# Designing a minibinder against a bacterial terminase small subunit

The binder covers a helical stretch of the terminase small subunit, along with the loop leading into it and a nearby patch from later in the chain. This surface mixes small and nonpolar side chains with several positively charged ones.

The target sequence is: MSESDNSTTRKGGLRPGSMTQAHKEALAAGRNRTRIVRAYLDALEKNPTRRGPKRTLEKVRRELAEVANAMVEADTLQRLELVQKRITLQKEVADMEKATDISALEAEFIGVARDYSESKNPAISHEAWRAMGVPARVLKAAGITESAAPSAD

The starting binder, 68 residues forming two helices joined by a loop, is: MSKKKKISEEEFEEELEQFDKDFDKEAEKEYEKAPGETPKEFAKNAANKYDDLLNKAYKEREEYQKSQ

Predicted complex (target, then binder):
Amino acid sequence: MSESDNSTTRKGGLRPGSMTQAHKEALAAGRNRTRIVRAYLDALEKNPTRRGPKRTLEKVRRELAEVANAMVEADTLQRLELVQKRITLQKEVADMEKATDISALEAEFIGVARDYSESKNPAISHEAWRAMGVPARVLKAAGITESAAPSAD
Amino acid sequence: MSKKKKISEEEFEEELEQFDKDFDKEAEKEYEKAPGETPKEFAKNAANKYDDLLNKAYKEREEYQKSQ
């Protein structure tokens, strides 16, 4: 139960002068925030159009299965039409998966956006996020408002 | 190792993981030079460097791919 060199432990793996656990955690959190923010902004840039389809991914995938089943017994011309329908539905699924990916990234962004904004000098304002295409509803969920935009003060 | 041209998604992810490890080692060296910062101050300063280095790395990668 003795401690040598005051508060440092000679056993247990901590060395004098190394980063504390709190410093290591803060560093890792900062890297994680950067990665999340970058991923979300990149996804917004790659998906600038929004068509708001009313269909769900589950329903579209069910229709794909129905097309696959119908092909089993289709004659040549029916098969041609089913192939076109499959192509259309596969495109729709790909578009919906992009939107689903953005929603997941959005949720992660909401969890880190305020801290990321405050980590900059000057702090990132609501206006700057909006210029990058971040919806106002997302910024509100993240605790970033127009009058209360984070600042280093 | 000269796997430069056709990096798979898995290889890219591994390069990013190595990038993070290298950054952490450099950050630890910087901390040892001036260990008086609080965790929040240290992480804020380190994160700004991380952002800049990461953006530079992505930009250099894009320019390299275009020049091929």
């Amino acid at each position: 139960m003795s401690e040598s060199d005051n508060s440092t432990t000679r056993k247990g793996g901590l060395r004098p002068g190394s980063m504390t656990q709190a410093h290591k955690e803060a560093l890792a959190a900062g890297r994680n925030r950067t990665r999340i923010v970058r991923a979300y902004l990149d996804a917004l840039e790659k998906n600038p159009t929004r068509r708001g389809p009313k269909r769900t991914l589950e329903k579209v995938r069910r229709e794909l299965a129905e097309v696959a089943n119908a092909m089993v017994e289709a004659d040549t011309l029916q098969r041609l039409e089913l192939v076109q329908k499959r192509i259309t539905l596969q495109k729709e699924v790909a578009d919906m998966e992009k939107a689903t990916d953005i929603s997941a990234l959005e949720a992660e962004f909401i969890g880190v956006a305020r801290d990321y904004s405050e980590s900059k000098n000057p702090a990132i304002s609501h206006e700057a996020w909006r210029a990058m295409g971040v919806p106002a509803r997302v910024l509100k969920a993240a605790g970033i408002t127009e009058s209360a935009a984070p600042s280093a003060d | 190792m000269s796997k430069k041209k056709k990096i798979s998604e898995e290889e890219f992810e591994e390069e990013l993981e190595q990038f993070d490890k290298d950054f952490d080692k450099e950050a630890e060296k910087e901390y040892e030079k001036a260990p008086g910062e609080t965790p929040k101050e240290f992480a804020k300063n380190a994160a700004n460097k991380y952002d800049d280095l990461l953006n530079k790395a992505y930009k250099e990668r894009e320019e390299y791919q275009k020049s091929q």

All structures and binding outcomes here are computed predictions, with no affinity measurements behind them. Each candidate is made from the best design so far and compared with it. Mutated residues always belong to the binder, and their contact partners to the target.

## The binder's loop and its neighbors

What happens with Tyr31Arg + Glu37Arg, given that Tyr31 rests against the target's Ser18, Met19 and His23, and Glu37 forms a backbone hydrogen bond with His23? Predicted binding is reduced. No reliable pose emerges, perhaps because added positive charge suits this basic surface poorly.

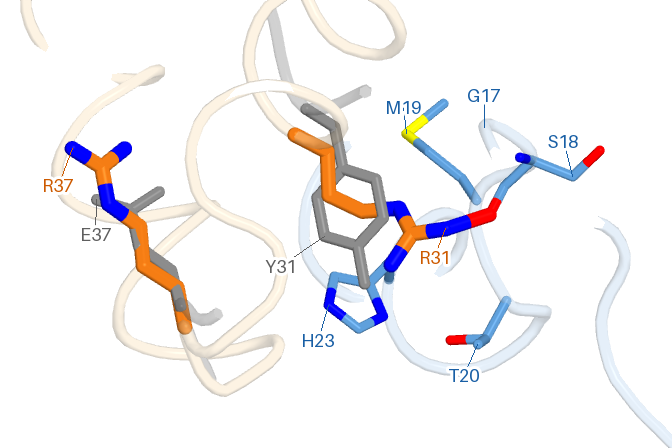
Tyr31Arg + Glu37Arg near target Ser18, Met19 and His23, with old side chains gray, new ones orange and target residues blue. Throughout, dashed lines are the polar contacts of just the one model drawn; the text follows the consensus of the predictions, so the two can differ.

Can Tyr31His + Asn55Trp replace that same tyrosine and an asparagine that hydrogen-bonds to the target's Arg38? Predicted affinity decreases sharply, and the binder's placement is uncertain. The smaller ring may cover less surface, or tryptophan may crowd Arg38.

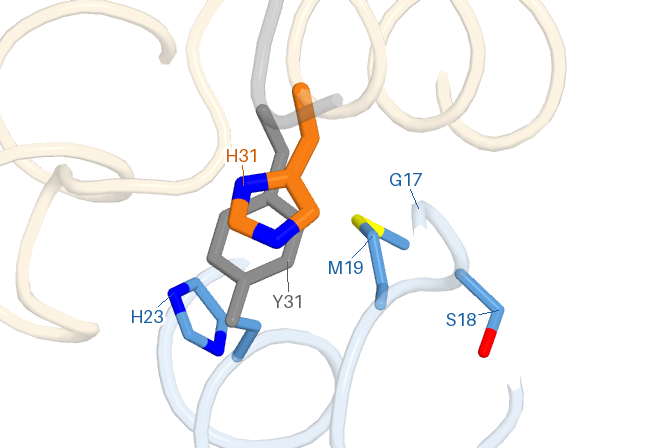
Tyr31His beside target Ser18, Met19 and His23.

How does Asp24Glu + Tyr31Lys + Glu32Leu + Pro39Ala fare? Besides the tyrosine, it changes Asp24, salt-bridged to the target's Arg31; Glu32, which grazes Gly17; and Pro39, which lies against Ala22 and His23. The candidate is far inferior by the score. It has no dependable pose, though losing both rings around the target's His23 is a plausible cause.

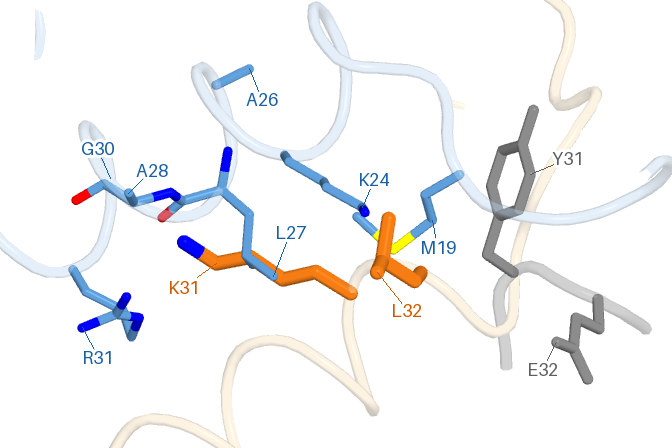
Tyr31Lys + Glu32Leu, overlaid on the earlier pose, with target Met19, Lys24 and Leu27.

What about Ala27Leu + Glu37Lys + Pro39Gln + Tyr58Phe, which alters two partners of the target's His23, an alanine touching its Leu27 and a tyrosine against its Arg38? Predicted binding is greatly reduced. With no trustworthy complex, the four effects cannot be separated.

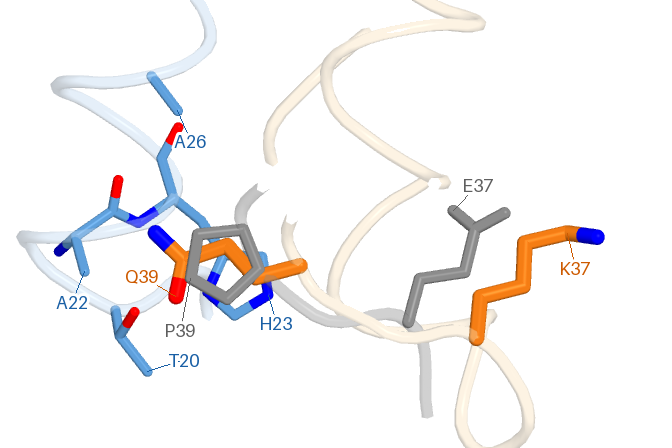
Pro39Gln + Glu37Lys, overlaid on the earlier pose, near target Ala22 and His23.

## Along the target's helix

What follows from Glu37Gln + Asp51Glu? Glu37 bonds to the target's His23 through the backbone, while Asp51 hydrogen-bonds to Thr34 and Tyr116 and pairs with Lys120. Predicted binding is improved, and both mutations are carried forward. Gln37 keeps the backbone bond. Glu51 retains the Tyr116 bond and the salt bridge but only leans on Thr34, and binder Leu16 now nestles against Arg35. The longer acid may reach its partners more comfortably, though either mutation could be responsible.

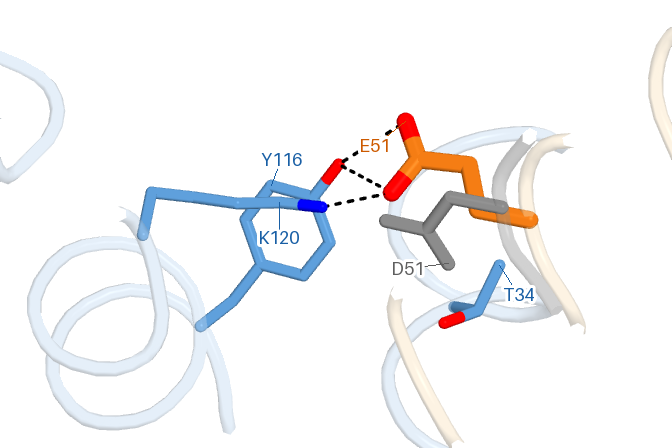
Asp51Glu with target Thr34, Tyr116 and Lys120.

Does Phe23His + Asn45Asp help, when Phe23 lies against the target's Arg31 and Asn45 has no lasting partner? Predicted affinity decreases. The histidine touches Leu27 and hydrogen-bonds to Arg31, but binder Leu16 loses its hold on Arg35 and Asp20 packs less against Arg31. The new bond apparently fails to repay those losses.

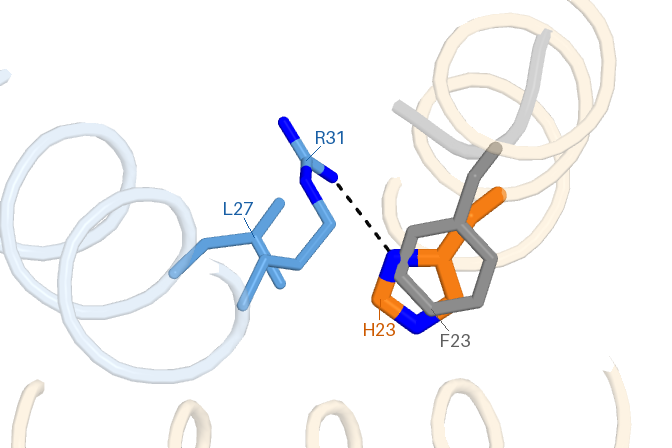
Phe23His beside target Leu27 and Arg31.

Where does Ala27Phe + Pro35Gly + Asn48Asp + Tyr50Phe lead? Ala27 touches the target's Leu27, Pro35 has no regular partner, Asn48 hydrogen-bonds to Lys120, and Tyr50 rests on Arg31 and Thr34 while bonding to Arg35. Predicted binding falls steeply, leaving no credible pose. Crowding at position 27 or a looser loop might contribute.

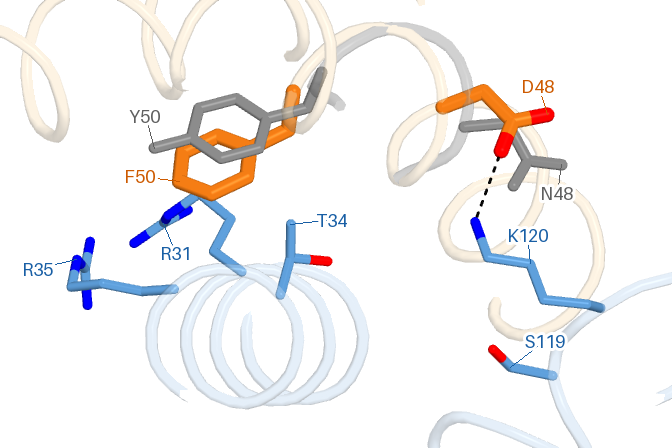
Tyr50Phe + Asn48Asp with target Arg31, Thr34, Arg35 and Lys120.

How about Asp20Glu + Asn48Tyr + Leu54His + Tyr58Asn? Asp20 forms salt bridges with the target's Arg31 and Arg35, Asn48 bonds to Lys120, and Leu54 and Tyr58 lie against Arg38. By the score, this candidate is much inferior. Its position is unresolved, but it plausibly sacrifices nonpolar cover for Arg38.

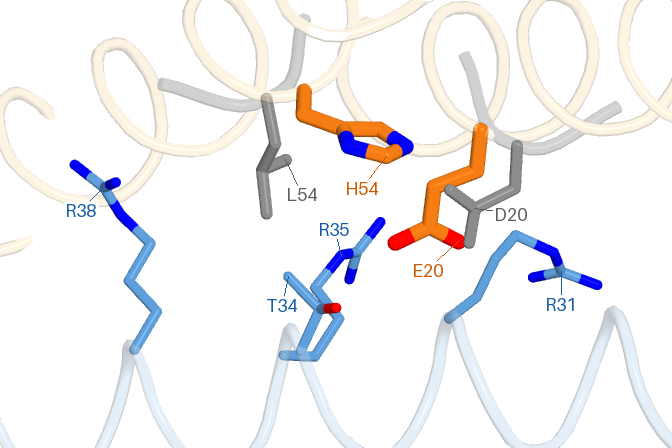
Leu54His + Asp20Glu, overlaid on the earlier pose, near target Arg31, Arg35 and Arg38.

Can Glu17Asp + Gln65Asn matter, when neither original residue steadily touches the target? Predicted affinity increases, so both mutations stay. Asp17 just reaches the target's Arg35, Asn65 remains free, and binder Asp24 settles against Arg31, while Leu16 and Tyr50 lose hydrogen bonds to Arg35. These contacts do not clearly explain the gain.

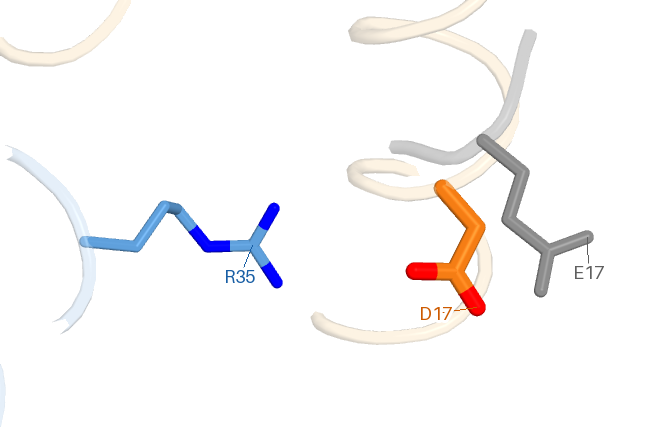
Glu17Asp near target Arg35.

What does Glu15Met + Thr38Gly + Ala47Ile + Asp52Lys do? Thr38 brushes the target's His23, Ala47 sits on Gly30, and the other two lack stable contacts. Predicted binding is improved, and all four join the best design so far. Ile47 spans the target's Leu27, Gly30 and Arg31, and Glu51 gains a hydrogen bond to Thr34, although binder Phe23 and Asp24 lose some packing. Isoleucine probably fills the space above the glycine, but its effect is not isolated.

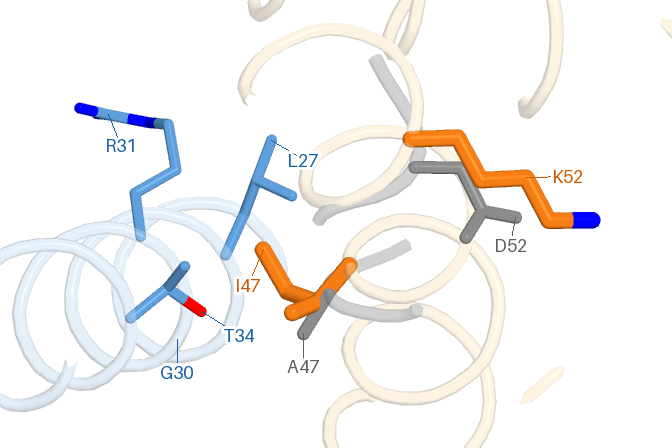
Ala47Ile + Asp52Lys with target Leu27, Gly30, Arg31 and Thr34.

## The target's arginines and Lys120

What comes of Leu16Ile + Asp17Ser + Asp20Glu + Glu51Phe? Leu16 rests on the target's Arg35, Asp17 now pairs with it, Asp20 pairs with Arg31 and Arg35, and Glu51 links Thr34, Tyr116 and Lys120. Predicted affinity decreases greatly. Ile16 and Ser17 lose contact, Glu20 scarcely reaches the arginines, and Phe51 touches only Thr34. Losing so many salt bridges is the likely cost.

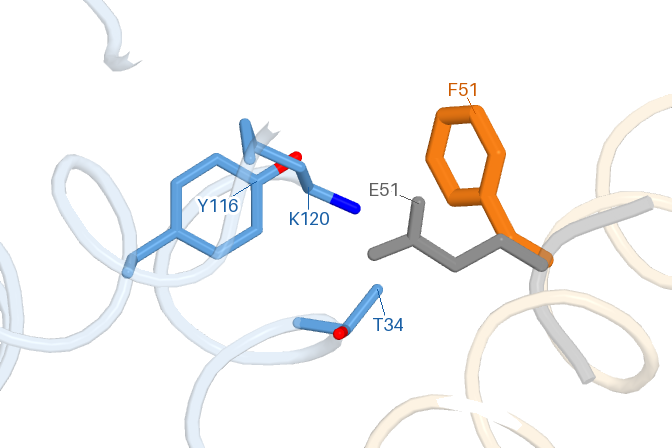
Glu51Phe with target Thr34, Tyr116 and Lys120.

How does the interface take Ala43Phe + Tyr58Glu, where Ala43 meets the target's Ala26 and Tyr58 lies along Arg38? Predicted binding is strongly reduced. Glu58 gains a salt bridge to Arg38 but approaches the like-charged Asp42. Phe43 lies against Met19 and His23 instead, and binder Tyr31 and Gln37 lose contacts with His23. Both repulsion and crowding may be at work.

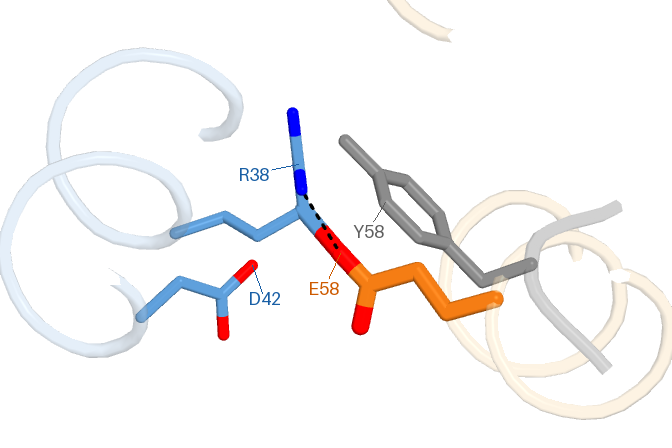
Tyr58Glu beside target Arg38 and Asp42.

Does Met1Leu + Ser8Thr register, with neither residue holding a target contact? Predicted binding is essentially unchanged, and the pair is not kept. Both replacements stay off the interface too.

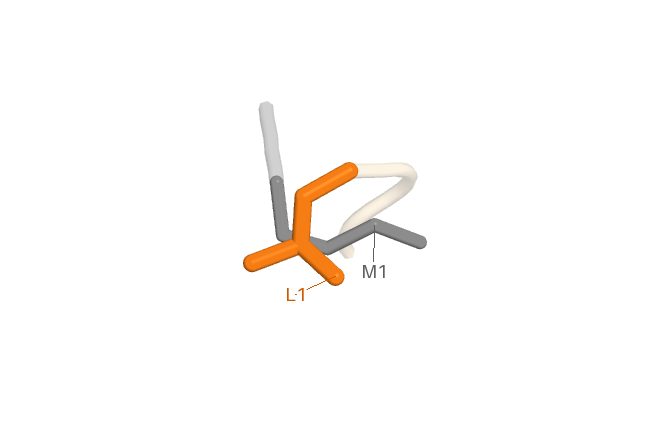
Met1Leu, with no target residue close enough to show.

What if Leu16Phe + Glu51Ala replaces the leucine on the target's Arg35 and the acid linking Thr34, Tyr116 and Lys120? The result is markedly inferior by the score. Phe16 still rests on Arg35, but Ala51 only skims Thr34 and Lys120. A new bond from binder Asn48 to Lys120 and extra packing on Leu27 seem unable to replace the acid's network.

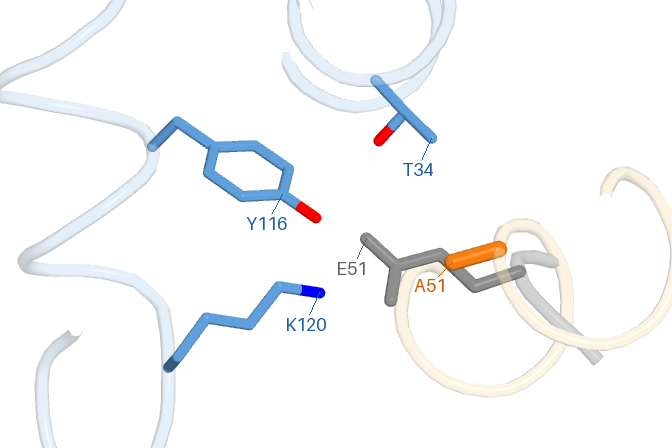
Glu51Ala with target Thr34, Tyr116 and Lys120.

## The margins and center of the interface

Will Lys33Ala + Asn45Asp, at two positions without persistent partners, shift anything? Predicted affinity stays about level, and neither mutation is adopted. Neither gains a contact. Since Asn45Asp is tolerated here, Phe23His is the likelier cause of the earlier decline.

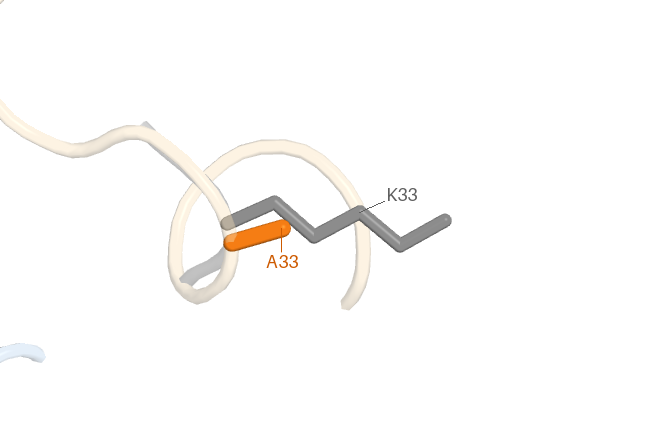
Lys33Ala, with no target residue within drawing range.

How does Phe23Trp + Tyr31Leu + Pro39Gln + Ala43Trp turn out? Phe23 now touches the target's Leu27, Tyr31 spans Gly17 to Met19 and hydrogen-bonds to His23, Pro39 meets Ala22 and His23, and Ala43 meets Ala26. Predicted binding drops heavily. No convincing pose remains, possibly because the rings around His23 are gone and the tryptophans need too much room.

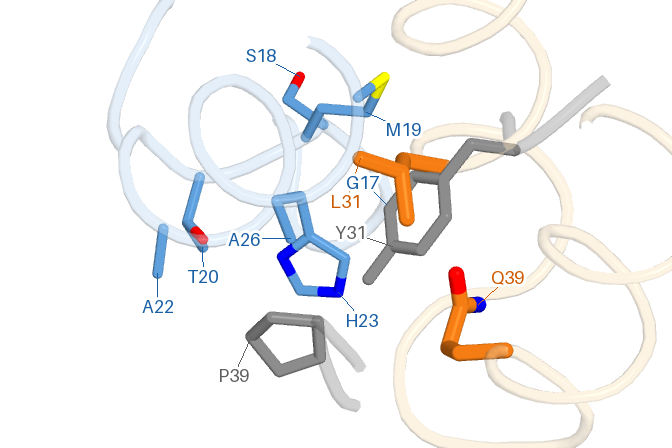
Tyr31Leu + Pro39Gln, overlaid on the earlier pose, near target Met19, Ala22 and His23.

What is the effect of Glu28Phe + Lys44Leu, when Glu28 lies on the target's Met19 and Lys44 grazes Ser119? Predicted binding is about the same, so the best design so far stands. Phe28 reaches Met19, Lys24 and Leu27, and Leu44 settles on Ser119. More contact need not raise predicted affinity, perhaps because these edge sites remain partly exposed.

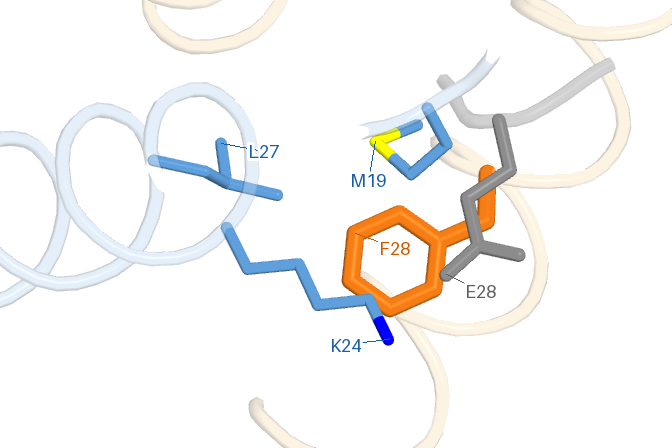
Glu28Phe with target Met19, Lys24 and Leu27.

What happens under Pro35Tyr + Pro39Glu + Asn48Gln + Tyr50Asn? Pro35 now rests on the target's Gly17, Pro39 on Ala22 and His23, and Tyr50 on Arg31 and Thr34, while Asn48 brushes Lys120. Predicted affinity decreases substantially, with no firm placement. Removing both prolines and an aromatic ring may cost rigidity as well as packing.

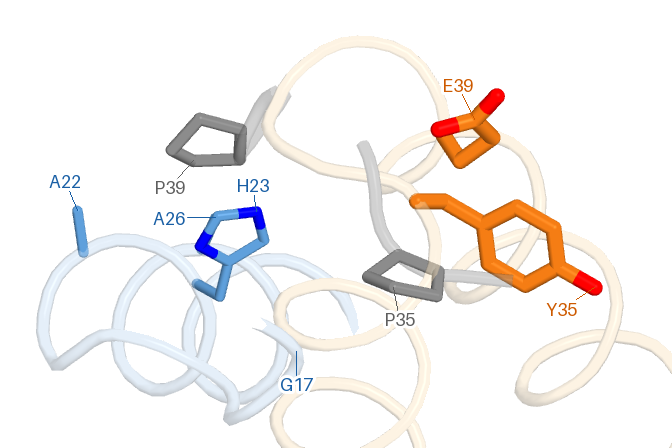
Pro39Glu + Pro35Tyr, overlaid on the earlier pose, near target Gly17, Ala22 and His23.

And Asp20Glu + Pro35Gly + Ile47Phe + Glu51Asp, which changes the binder's partners for the target's Arg31 and Arg35, its Gly17, its Gly30 patch and its Lys120? This candidate is far inferior by the score. The pose is uncertain. Both acids keep their charge, so altered reach, added bulk or loop flexibility may be responsible.

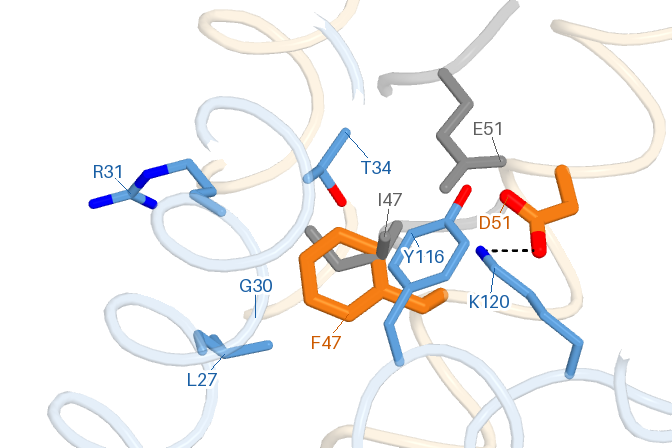
Ile47Phe + Glu51Asp, overlaid on the earlier pose, with target Gly30, Thr34, Tyr116 and Lys120.

## What the target wants from a binder

The best design overall carries Glu15Met + Glu17Asp + Glu37Gln + Thr38Gly + Ala47Ile + Asp51Glu + Asp52Lys + Gln65Asn. It is far superior to the start by the score, with a confidently modelled interface.

Its sequence is: MSKKKKISEEEFEEMLDQFDKDFDKEAEKEYEKAPGQGPKEFAKNAINKYEKLLNKAYKEREEYNKSQ

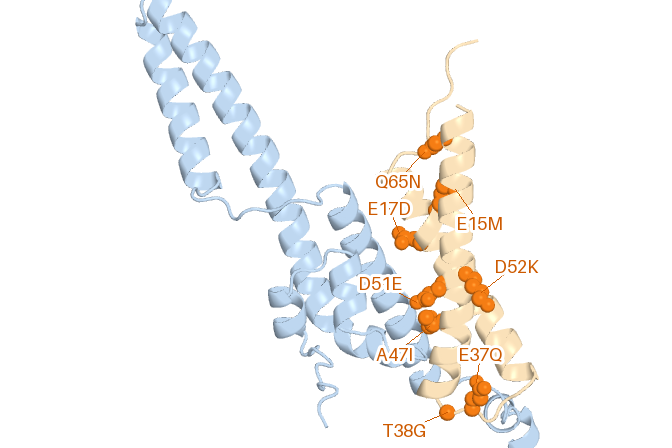
The final complex, with the target pale blue, the binder pale orange and side chains that differ from the start as orange spheres.

The predictions favor acids facing the target's positive charges: binder Glu13, Asp17, Asp20 and Asp24 around Arg31 and Arg35, and Glu51 joining Thr34, Tyr116 and Lys120. They also favor close packing, with binder Tyr31, Pro39 and Phe42 around the target's His23, Phe23 on Leu27, a small Ala43 against Ala26, and a branched Ile47 over Gly30. Binder Leu16 and Leu54 cover Arg35, Tyr50 covers Arg31 and Thr34, and Tyr58 covers Arg38.

The predictions argue against replacing binder Tyr31 or Pro39, lengthening Asp20, removing the acid at position 51, putting large rings at 27, 43 or 47, or placing an acid near the target's Asp42. Every candidate combines mutations, so these preferences for individual positions remain inferences.